Mutating a minibinder against a Gfo/Idh/MocA family oxidoreductase

The target is a Gfo/Idh/MocA family oxidoreductase from Bacillota.

Target sequence: MKLGIIGAGMIVHDFLTFASEIPNLDLQAICATIAEKEVIEHLADSNNINKTYTDFKEFLLDEDVDTVYVAVPNHLHFQFSKDSLNAGKHVICEKPFTSNLREAKELFELAESKHLFYQMSKK

Starting binder sequence: SERERERERQMLRDMFRLIFYMMKRKNERHGLFKSLDGIEYKDFEEFMNETEGASNEEFTEAFLDFLGISLDEFLDFLSNNFVIEPPF

This is the structural model for those sequences.
């Protein structure tokens, strides 16, 4: 699995404490805002992540990334996840305690229409 | 092609592996499933090795049996802790 990470917050820091223990998981890229550039450069150096991005469109064009871990604040989940699906990436997104039910339903319906390998496997 | 089917089979296995590690981590924090309390990462990796040749259907059933949870419990966990949007 060639994983790209979106986010630089506490969820990402926690994931990286155990990510190196996961066999066959390649940390290919991490993407965050320009304001977070120094944070993700440090995380990439510390965790052997191959690439850093501050432009989400460039991140989605990376053919070495097949799966996206979306770990950003709540109101950004919908757009990042939708764009990642439309780019043909598998997506795992951390659920916030408060999520917009309408947006969650819309995203679930989009995922079913894309027939992504991950969802079919869970059925 | 056969290579494409094998690649998809390996992607399923990699996804379930990632889910297990995240699930085990969340279980350590929140105590969601007693059946997971005694499962170590090395035991899971042995299970992964023992199921290397399994079909997607066989592997999914074996995975749930290994975790000691039902499909409904697993789907509940996913819906409550991840937005697995395929999702996006």
């Amino acid at each position: 699995m060639k994983l790209g990470i979106i986010g630089a917050g506490m969820i990402v820091h926690d994931f990286l404490t155990f990510a190196s223990e996961i066999p066959n998981l390649d940390l290919q890229a991490i993407c965050a805002t320009i304001a977070e550039k120094e944070v993700i450069e440090h995380l990439a150096d510390s965790n052997n992540i191959n690439k850093t991005y501050t432009d989400f469109k460039e991140f989605l064009l990376d053919e070495d990334v097949d799966t996206v871990y979306v770990a950003v604040p709540n109101h950004l989940h919908f757009q990042f996840s939708k764009d990642s699906l439309n780019a043909g990436k598998h997506v795992i997104c951390e659920k916030p305690f408060t999520s917009n039910l309408r947006e969650a339903k819309e995203l679930f319906e989009l995922a079913e229409s894309k027939h992504l390998f991950y969802q079919m496997s869970k059925k | 092609s056969e290579r494409e089917r094998e690649r998809e089979r390996q992607m399923l296995r990699d996804m379930f592996r990632l889910i297990f590690y995240m699930m085990k981590r969340k279980n350590e924090r929140h105590g969601l499933f007693k059946s997971l309390d005694g499962i170590e990462y090395k035991d899971f990796e042995e299970f992964m090795n023992e199921t290397e040749g399994a079909s997607n259907e066989e592997f999914t059933e074996a995975f749930l049996d290994f975790l000691g949870i039902s499909l409904d419990e697993f789907l509940d966990f996913l819906s409550n802790n991840f937005v697995i949007e395929p999702p996006f």

All structures and binding outcomes here are computer predictions, and none has been measured.

1. V83T leaves the binder's predicted hold on the target about as it was, so the starting design remains the current lead. Binder strand residue 83 pairs with target C93 through the backbone, which probably explains why the similarly shaped threonine is tolerated. The binder shifts, and T83 also meets target K95.

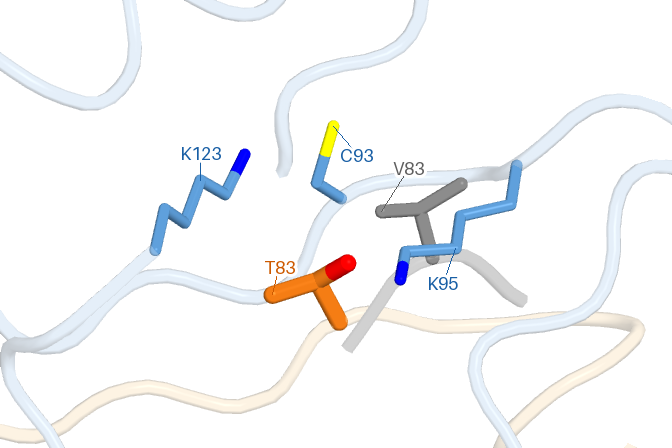
V83T near target C93, K95 and K123, with the old binder overlaid on the new pose (old side chain gray, new orange, target residues blue). Each close-up shows one of several predicted models, with close polar atoms joined by dashes; the text counts only contacts that most of the models share.

2. Predicted affinity following R9E/D14S/Y21H turns out far lower. In the current lead's first helix, R9 has no steady partner, D14 hydrogen bonds to the backbone of target M1, and Y21 lies against target F18, E21, I22 and P23. The variant cannot be placed reliably. A smaller, more polar histidine may cover that largely hydrophobic patch poorly, but no mutation is isolated.

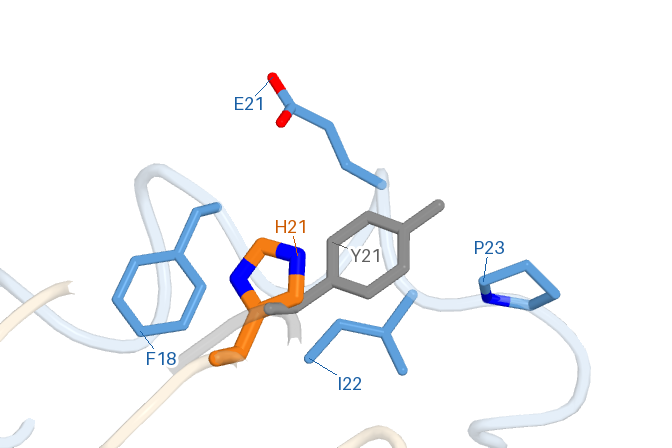
Y21H beside target F18, E21, I22 and P23.

3. The verdict on L18Y/E45M/F88L is greatly reduced predicted binding, with no dependable bound arrangement. Beforehand, first-helix L18 nestles among target M1, F15 and I92, second-helix E45 rests on target P23, and terminal F88 grazes target L85. Crowding a bulky, hydroxyl-bearing tyrosine into the leucine's hydrophobic site is one plausible cause.

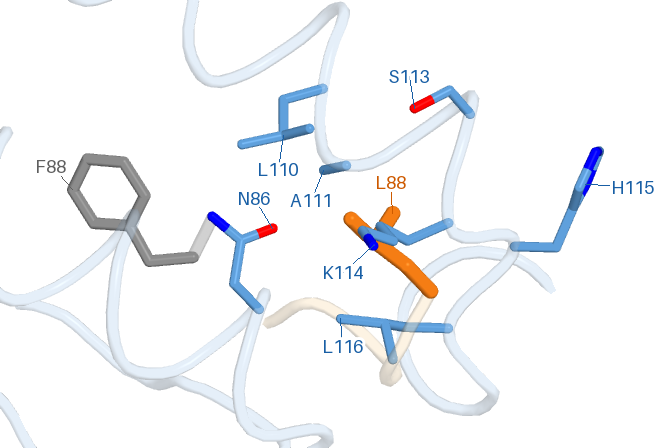
F88L overlaid on the earlier pose, near target N86, L110, K114 and H115.

4. For F88I alone, predicted binding holds about level, and the mutation is not kept. The binder shifts, and its last residue trades a glancing contact with target L85 for fuller packing and a backbone hydrogen bond. New contacts at a chain end need not add up to a gain.

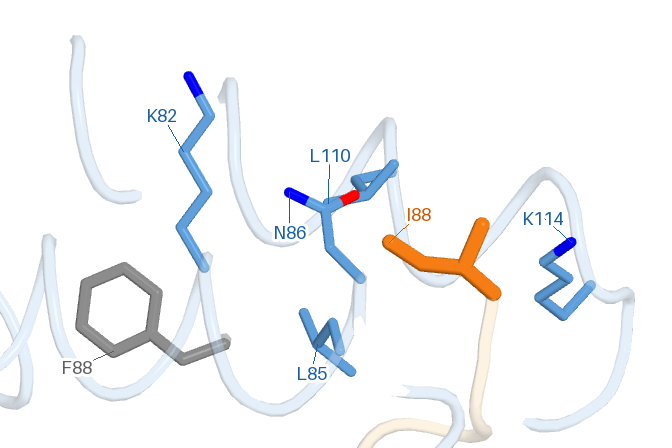
F88I near target K82, L85 and N86, with the old binder overlaid on the new pose.

5. S79N leaves the modelled grip much the same as the current lead's. This fourth-helix position loses its backbone hydrogen bond to target K95 and now only brushes it. In the shifted pose, binder M15 reaches target F117, which may offset the loss.

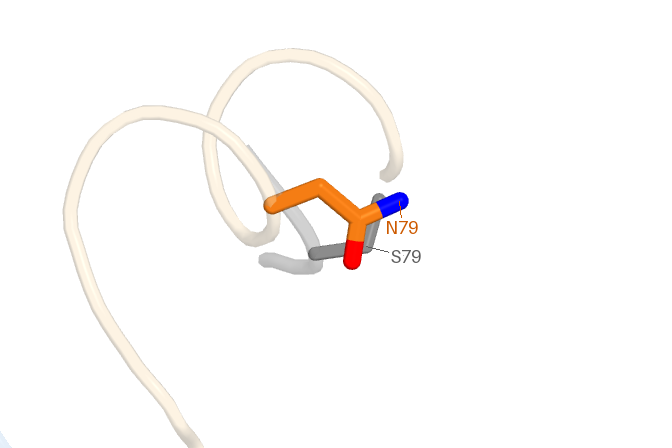
S79N, with no target residue near enough to be drawn.

6. Computed affinity after P87N comes out higher, making this the current lead. Proline in the binder's tail simply rested against target L85. Asparagine hydrogen bonds to the backbone of target L85 and K89, adds a backbone hydrogen bond to H90, and lies against all three and G88. Its side chain and backbone both offer donors that proline lacks, which likely suits the carbonyls around this target loop. As the pose adjusts, binder I84 meets target I92 and binder F88 meets target H90.

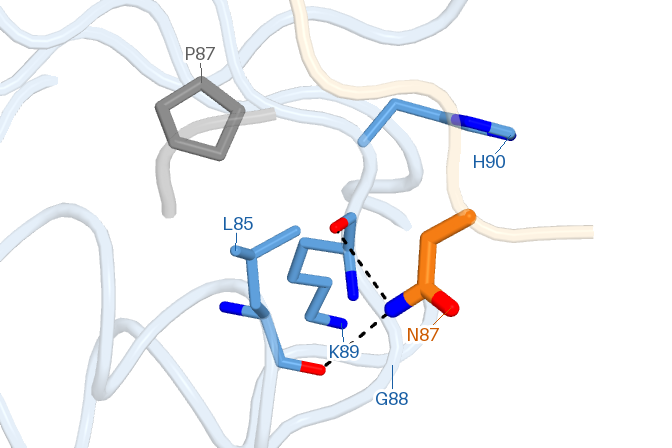
P87N with target L85, G88, K89 and H90, with the old binder overlaid on the new pose.

7. The prediction for L12F/T60I/N87P is reduced binding. The binder moves, first-helix residue 12 loses target L116, and third-helix residue 60 loses target F117. Restoring proline removes the tail's hydrogen bonds, and binder F88 leaves target H90. Given variant 6, the reversion probably contributes, though the other mutations may too.

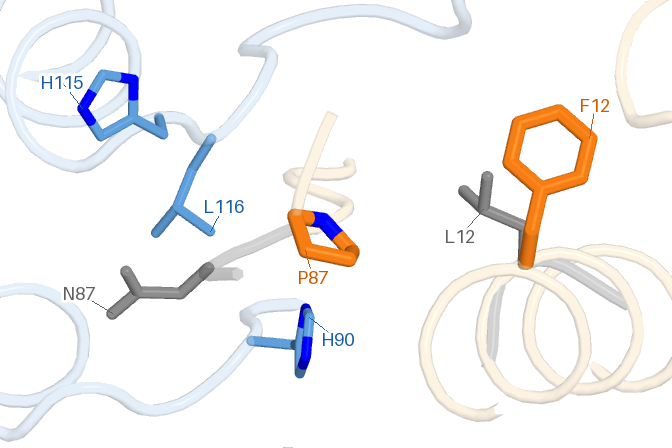
N87P and L12F near target H90, H115 and L116, with the old binder overlaid on the new pose.

8. With D14F/R17W/N87T, predicted binding worsens sharply, and no trustworthy pose emerges. In the current lead, first-helix D14 touches target M1 and R17 lies along target I22 and P23. Two large aromatics may not fit there, and threonine may not reach the target backbone as binder N87 does. These effects cannot be separated.

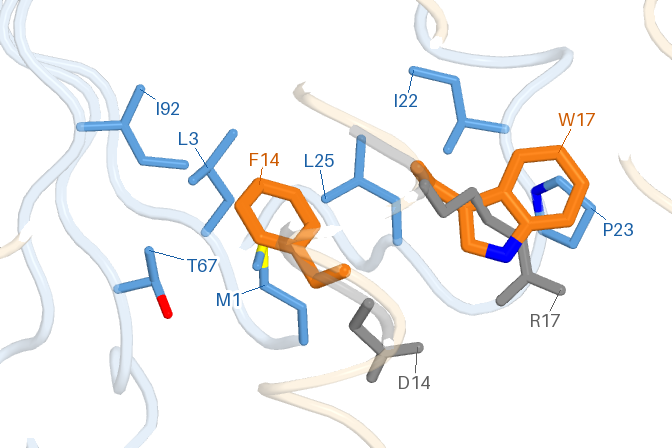
D14F and R17W overlaid on the earlier pose, near target M1, I22 and P23.

9. V83T, now on the N87 background, again leaves the predicted hold about as it was and is not retained. Backbone pairing with target C93 survives, while contact with target K95 is lost this time. Since neither gaining nor losing that contact makes much difference, the backbone pairing seems to matter more.

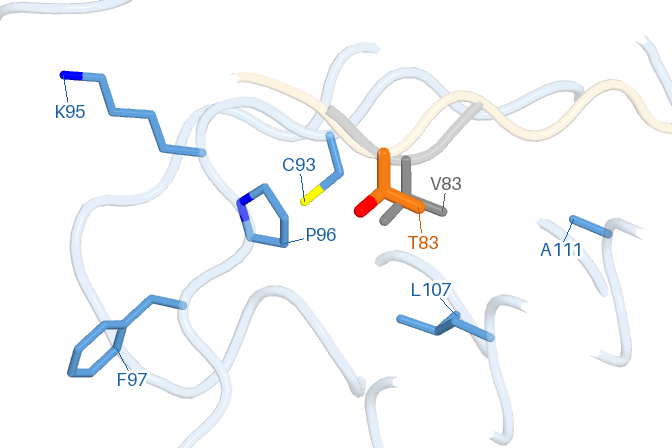
V83T beside target C93, K95, P96 and F97.

10. Modelled affinity following D14E/I84V/E85Y turns out far higher, and all three enter the current lead. The longer E14 keeps target M1 and reaches N24, while strand residue 84 switches from target I92 to L116. Y85 retains contact with target L85 and backbone pairing with V91, and adds E112 and H115. Elsewhere, binder L12, V83 and P86 gain target Q119, E112 and L116, respectively. Replacing a negative charge near target E112 with a broad aromatic ring could explain much of this, but the credit belongs to the set.

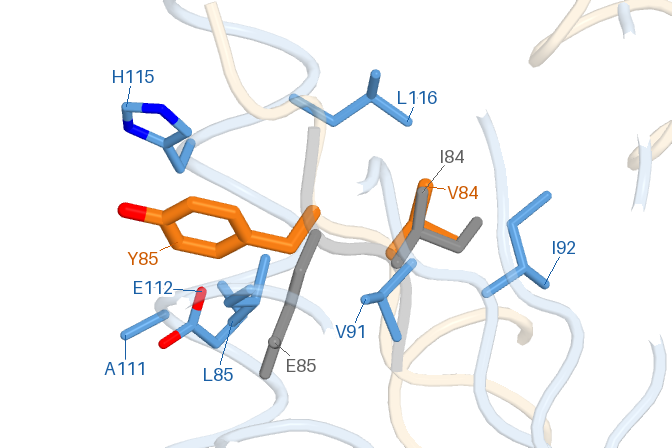
E85Y and I84V among target L85, V91, I92, E112, H115 and L116.

11. The verdict on R29H is essentially unchanged predicted binding, so R29 stays. This first-helix arginine forms a salt bridge with target D14, which histidine only skims. The bridge may be dispensable because binder R25 also pairs with that aspartate.

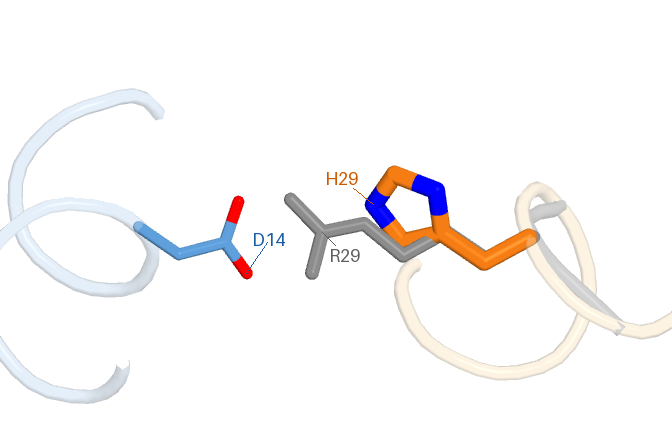
R29H beside target D14.

12. In the case of E14R/R25G/F82Y, computed binding falls steeply and the binder's placement becomes uncertain. E14R reverses a charge beside target M1 and N24, R25G removes a side chain engaging target D14, T17 and F18, and F82Y adds a hydroxyl on the strand near target E94. Glycine may also destabilize the first helix, though any of the three could be responsible.

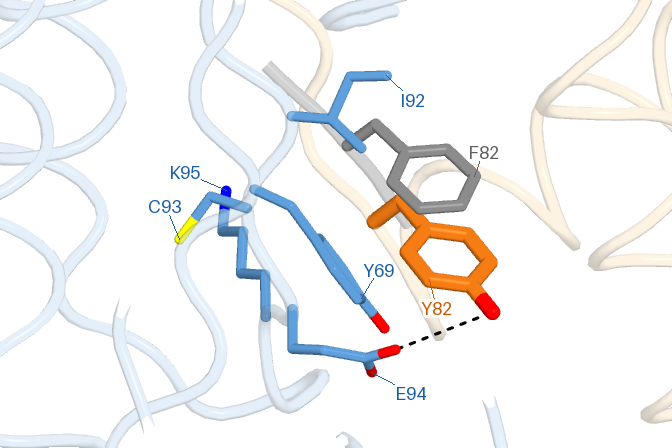
F82Y near target Y69, I92 and E94.

13. M15Y makes the predicted hold far looser than the current lead's. This first-helix position still contacts target M1, H90 and I92, and tyrosine even adds a hydrogen bond to H90. Binder Y85 gains contacts too, but binder M11, L12 and M22 lose target H90, Q119 and F15, respectively. The rigid ring probably disturbs the seating of the helix where flexible methionine fits.

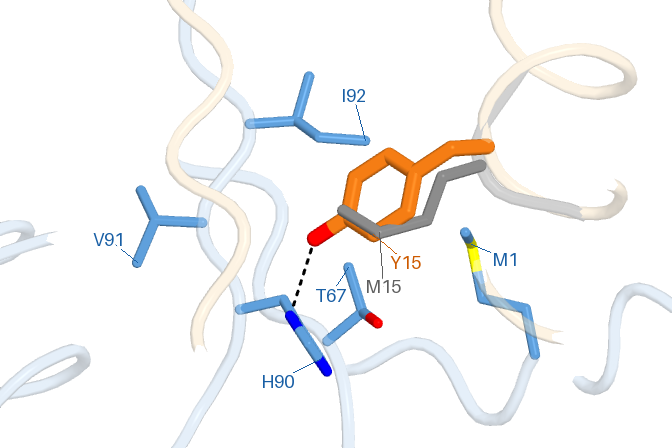
M15Y among target M1, H90 and I92.

14. Expected affinity after L12Q/R25F/F88I is much lower. Binder residue 12 moves from target Q119 and M120 to L116, while residue 88 stays on target H90. F25 still lies against target D14 and F18 but cannot form arginine's salt bridge to D14 or hydrogen bond to T17. The pose shifts, and binder R29 loses its bridge as well. Depriving target D14 of both partners may be costly, as may binder F16 and L71 leaving target M120 and F117.

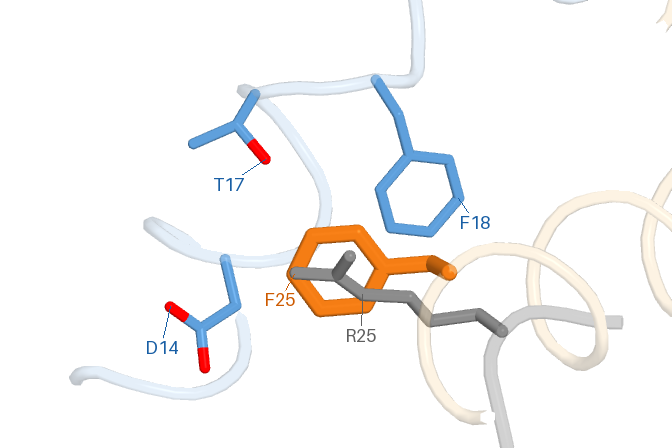
R25F with target D14, T17 and F18.

15. The call on L78F is reduced predicted binding. Leucine in the fourth helix only brushes target K95 and S113, whereas phenylalanine settles against L116. Binder Y85 picks up hydrophobic contacts, but binder L12, M15 and M22 lose target Q119, I92 and F15. The added bulk seems to come at the first helix's expense.

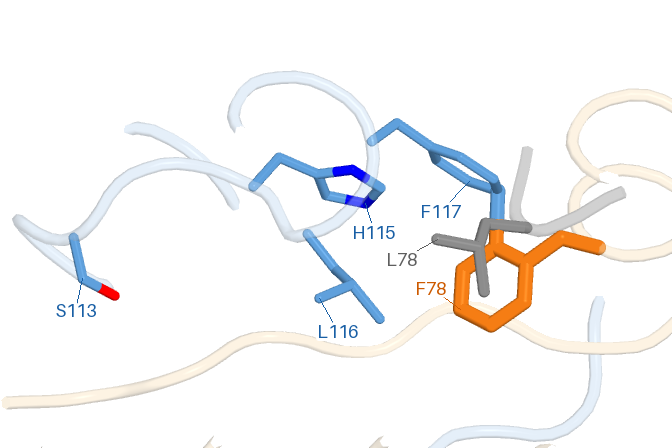
L78F near target S113, H115, L116 and F117.

16. With R25H, predicted binding improves, and this becomes the current lead. Histidine gives up the salt bridge to target D14 and the hydrogen bond to T17, but hydrogen bonds to D14 and stays against F18. A compact polar ring may suit a spot between an acid and an aromatic. Farther away, binder S55 meets target K123 and binder N56 pairs with the backbone of target K122, so the benefit may be partly indirect.

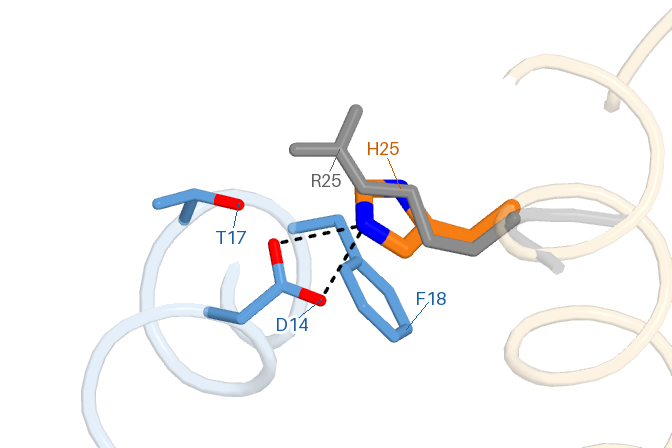
R25H with target D14, T17 and F18.

17. E8I/L12F/F82W leaves the modelled grip far looser. On the first helix, residue 8 loses its faint contact with target K122, and residue 12 leaves target Q119 to graze L116. Strand residue W82 adds contact with target I92 and a hydrogen bond to E94. However, the pose shifts, and binder M15 and K26 lose those same partners. Tryptophan may be displacing them, although it is not tested alone.

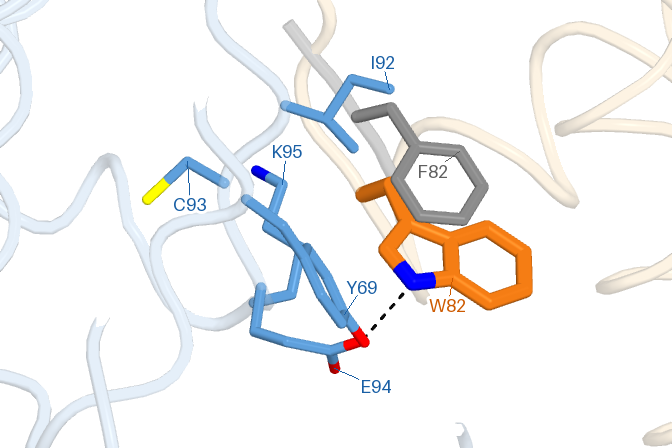
F82W near target Y69, I92 and E94.

18. Predicted affinity following K26D turns out far lower. The first-helix lysine forms a salt bridge with target E94, while the shorter, like-charged aspartate finds no steady partner. The binder shifts, and despite new contacts elsewhere, its L12, M15 and S55 lose target Q119, I92 and K123. Turning attraction into repulsion is the likely cause.

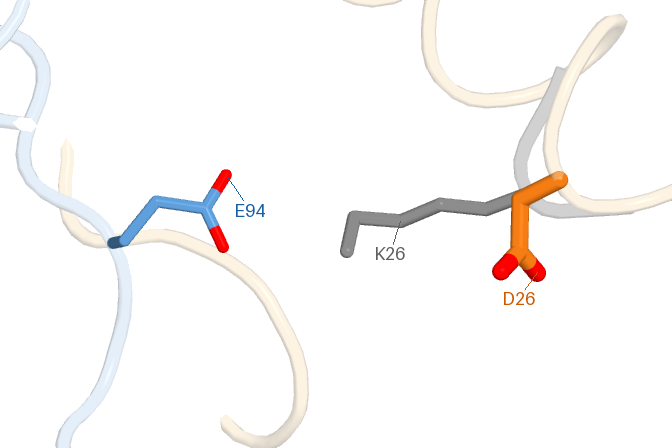
K26D beside target E94.

19. The verdict on S55G/E57Y/Y85L is reduced computed binding. Loop residue 55 loses target K123. Third-helix residue 57 gives up backbone pairing with target M120 and K122 and only skims Q119. Binder L85 keeps its pairing with target V91 but exchanges E112 and H115 for L107, F108 and A111. Those hydrophobic contacts apparently fail to offset the losses, though the individual effects are unknown.

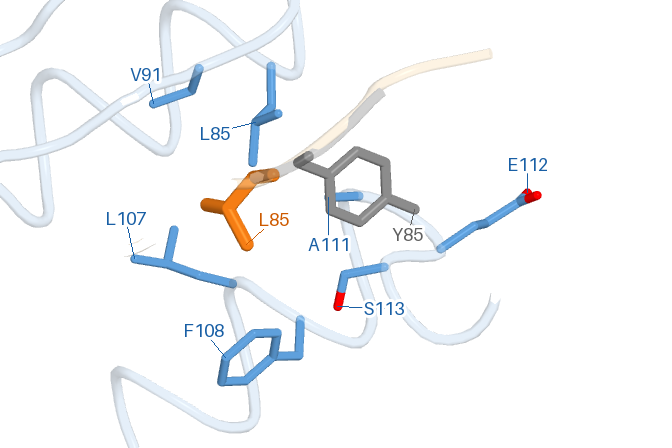
Y85L among target L85, V91, L107, F108, A111 and E112.

The best design overall is variant 16, carrying D14E/R25H/I84V/E85Y/P87N, and it is predicted to bind far better than the start.

Final binder sequence: SERERERERQMLREMFRLIFYMMKHKNERHGLFKSLDGIEYKDFEEFMNETEGASNEEFTEAFLDFLGISLDEFLDFLSNNFVVYPNF

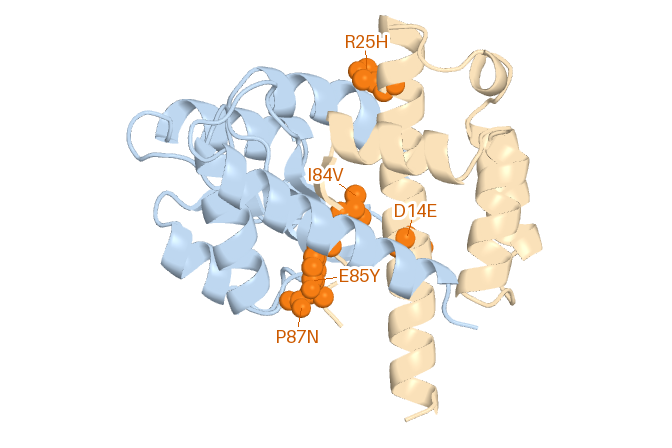
The final complex, with the target pale blue, the binder pale orange and side chains that differ from the start as orange spheres.

The predictions favor a first helix seated closely on the target's hydrophobic surface. Binder M15, L18 and M22 supply nonaromatic hydrophobic side chains around target M1, F15 and I92, while binder Y21 covers target F18, I22 and P23. The target's acids are best served by a positive residue at binder 26 for E94 and a hydrogen-bonding ring at binder 25 for D14.

Backbone hydrogen bonds carry much of the rest: binder 83 and 85 pair with target C93 and V91, and binder 56 and 57 with the target's M120 to K122 stretch. The predictions favor asparagine at binder 87 for the target loop, and binder E14, V84 and Y85 as a group. Binder positions 29, 79, 83 and 88 tolerate the single mutations tried.

They disfavor an acid at binder 26 and added aromatic bulk at 15 or 78. Less certainly, since the mutations came in groups, they also disfavor larger rings at 12, 18 or 82 and loss of polarity at 25. A new local contact appears to be worth little if the first helix loses its packing in exchange.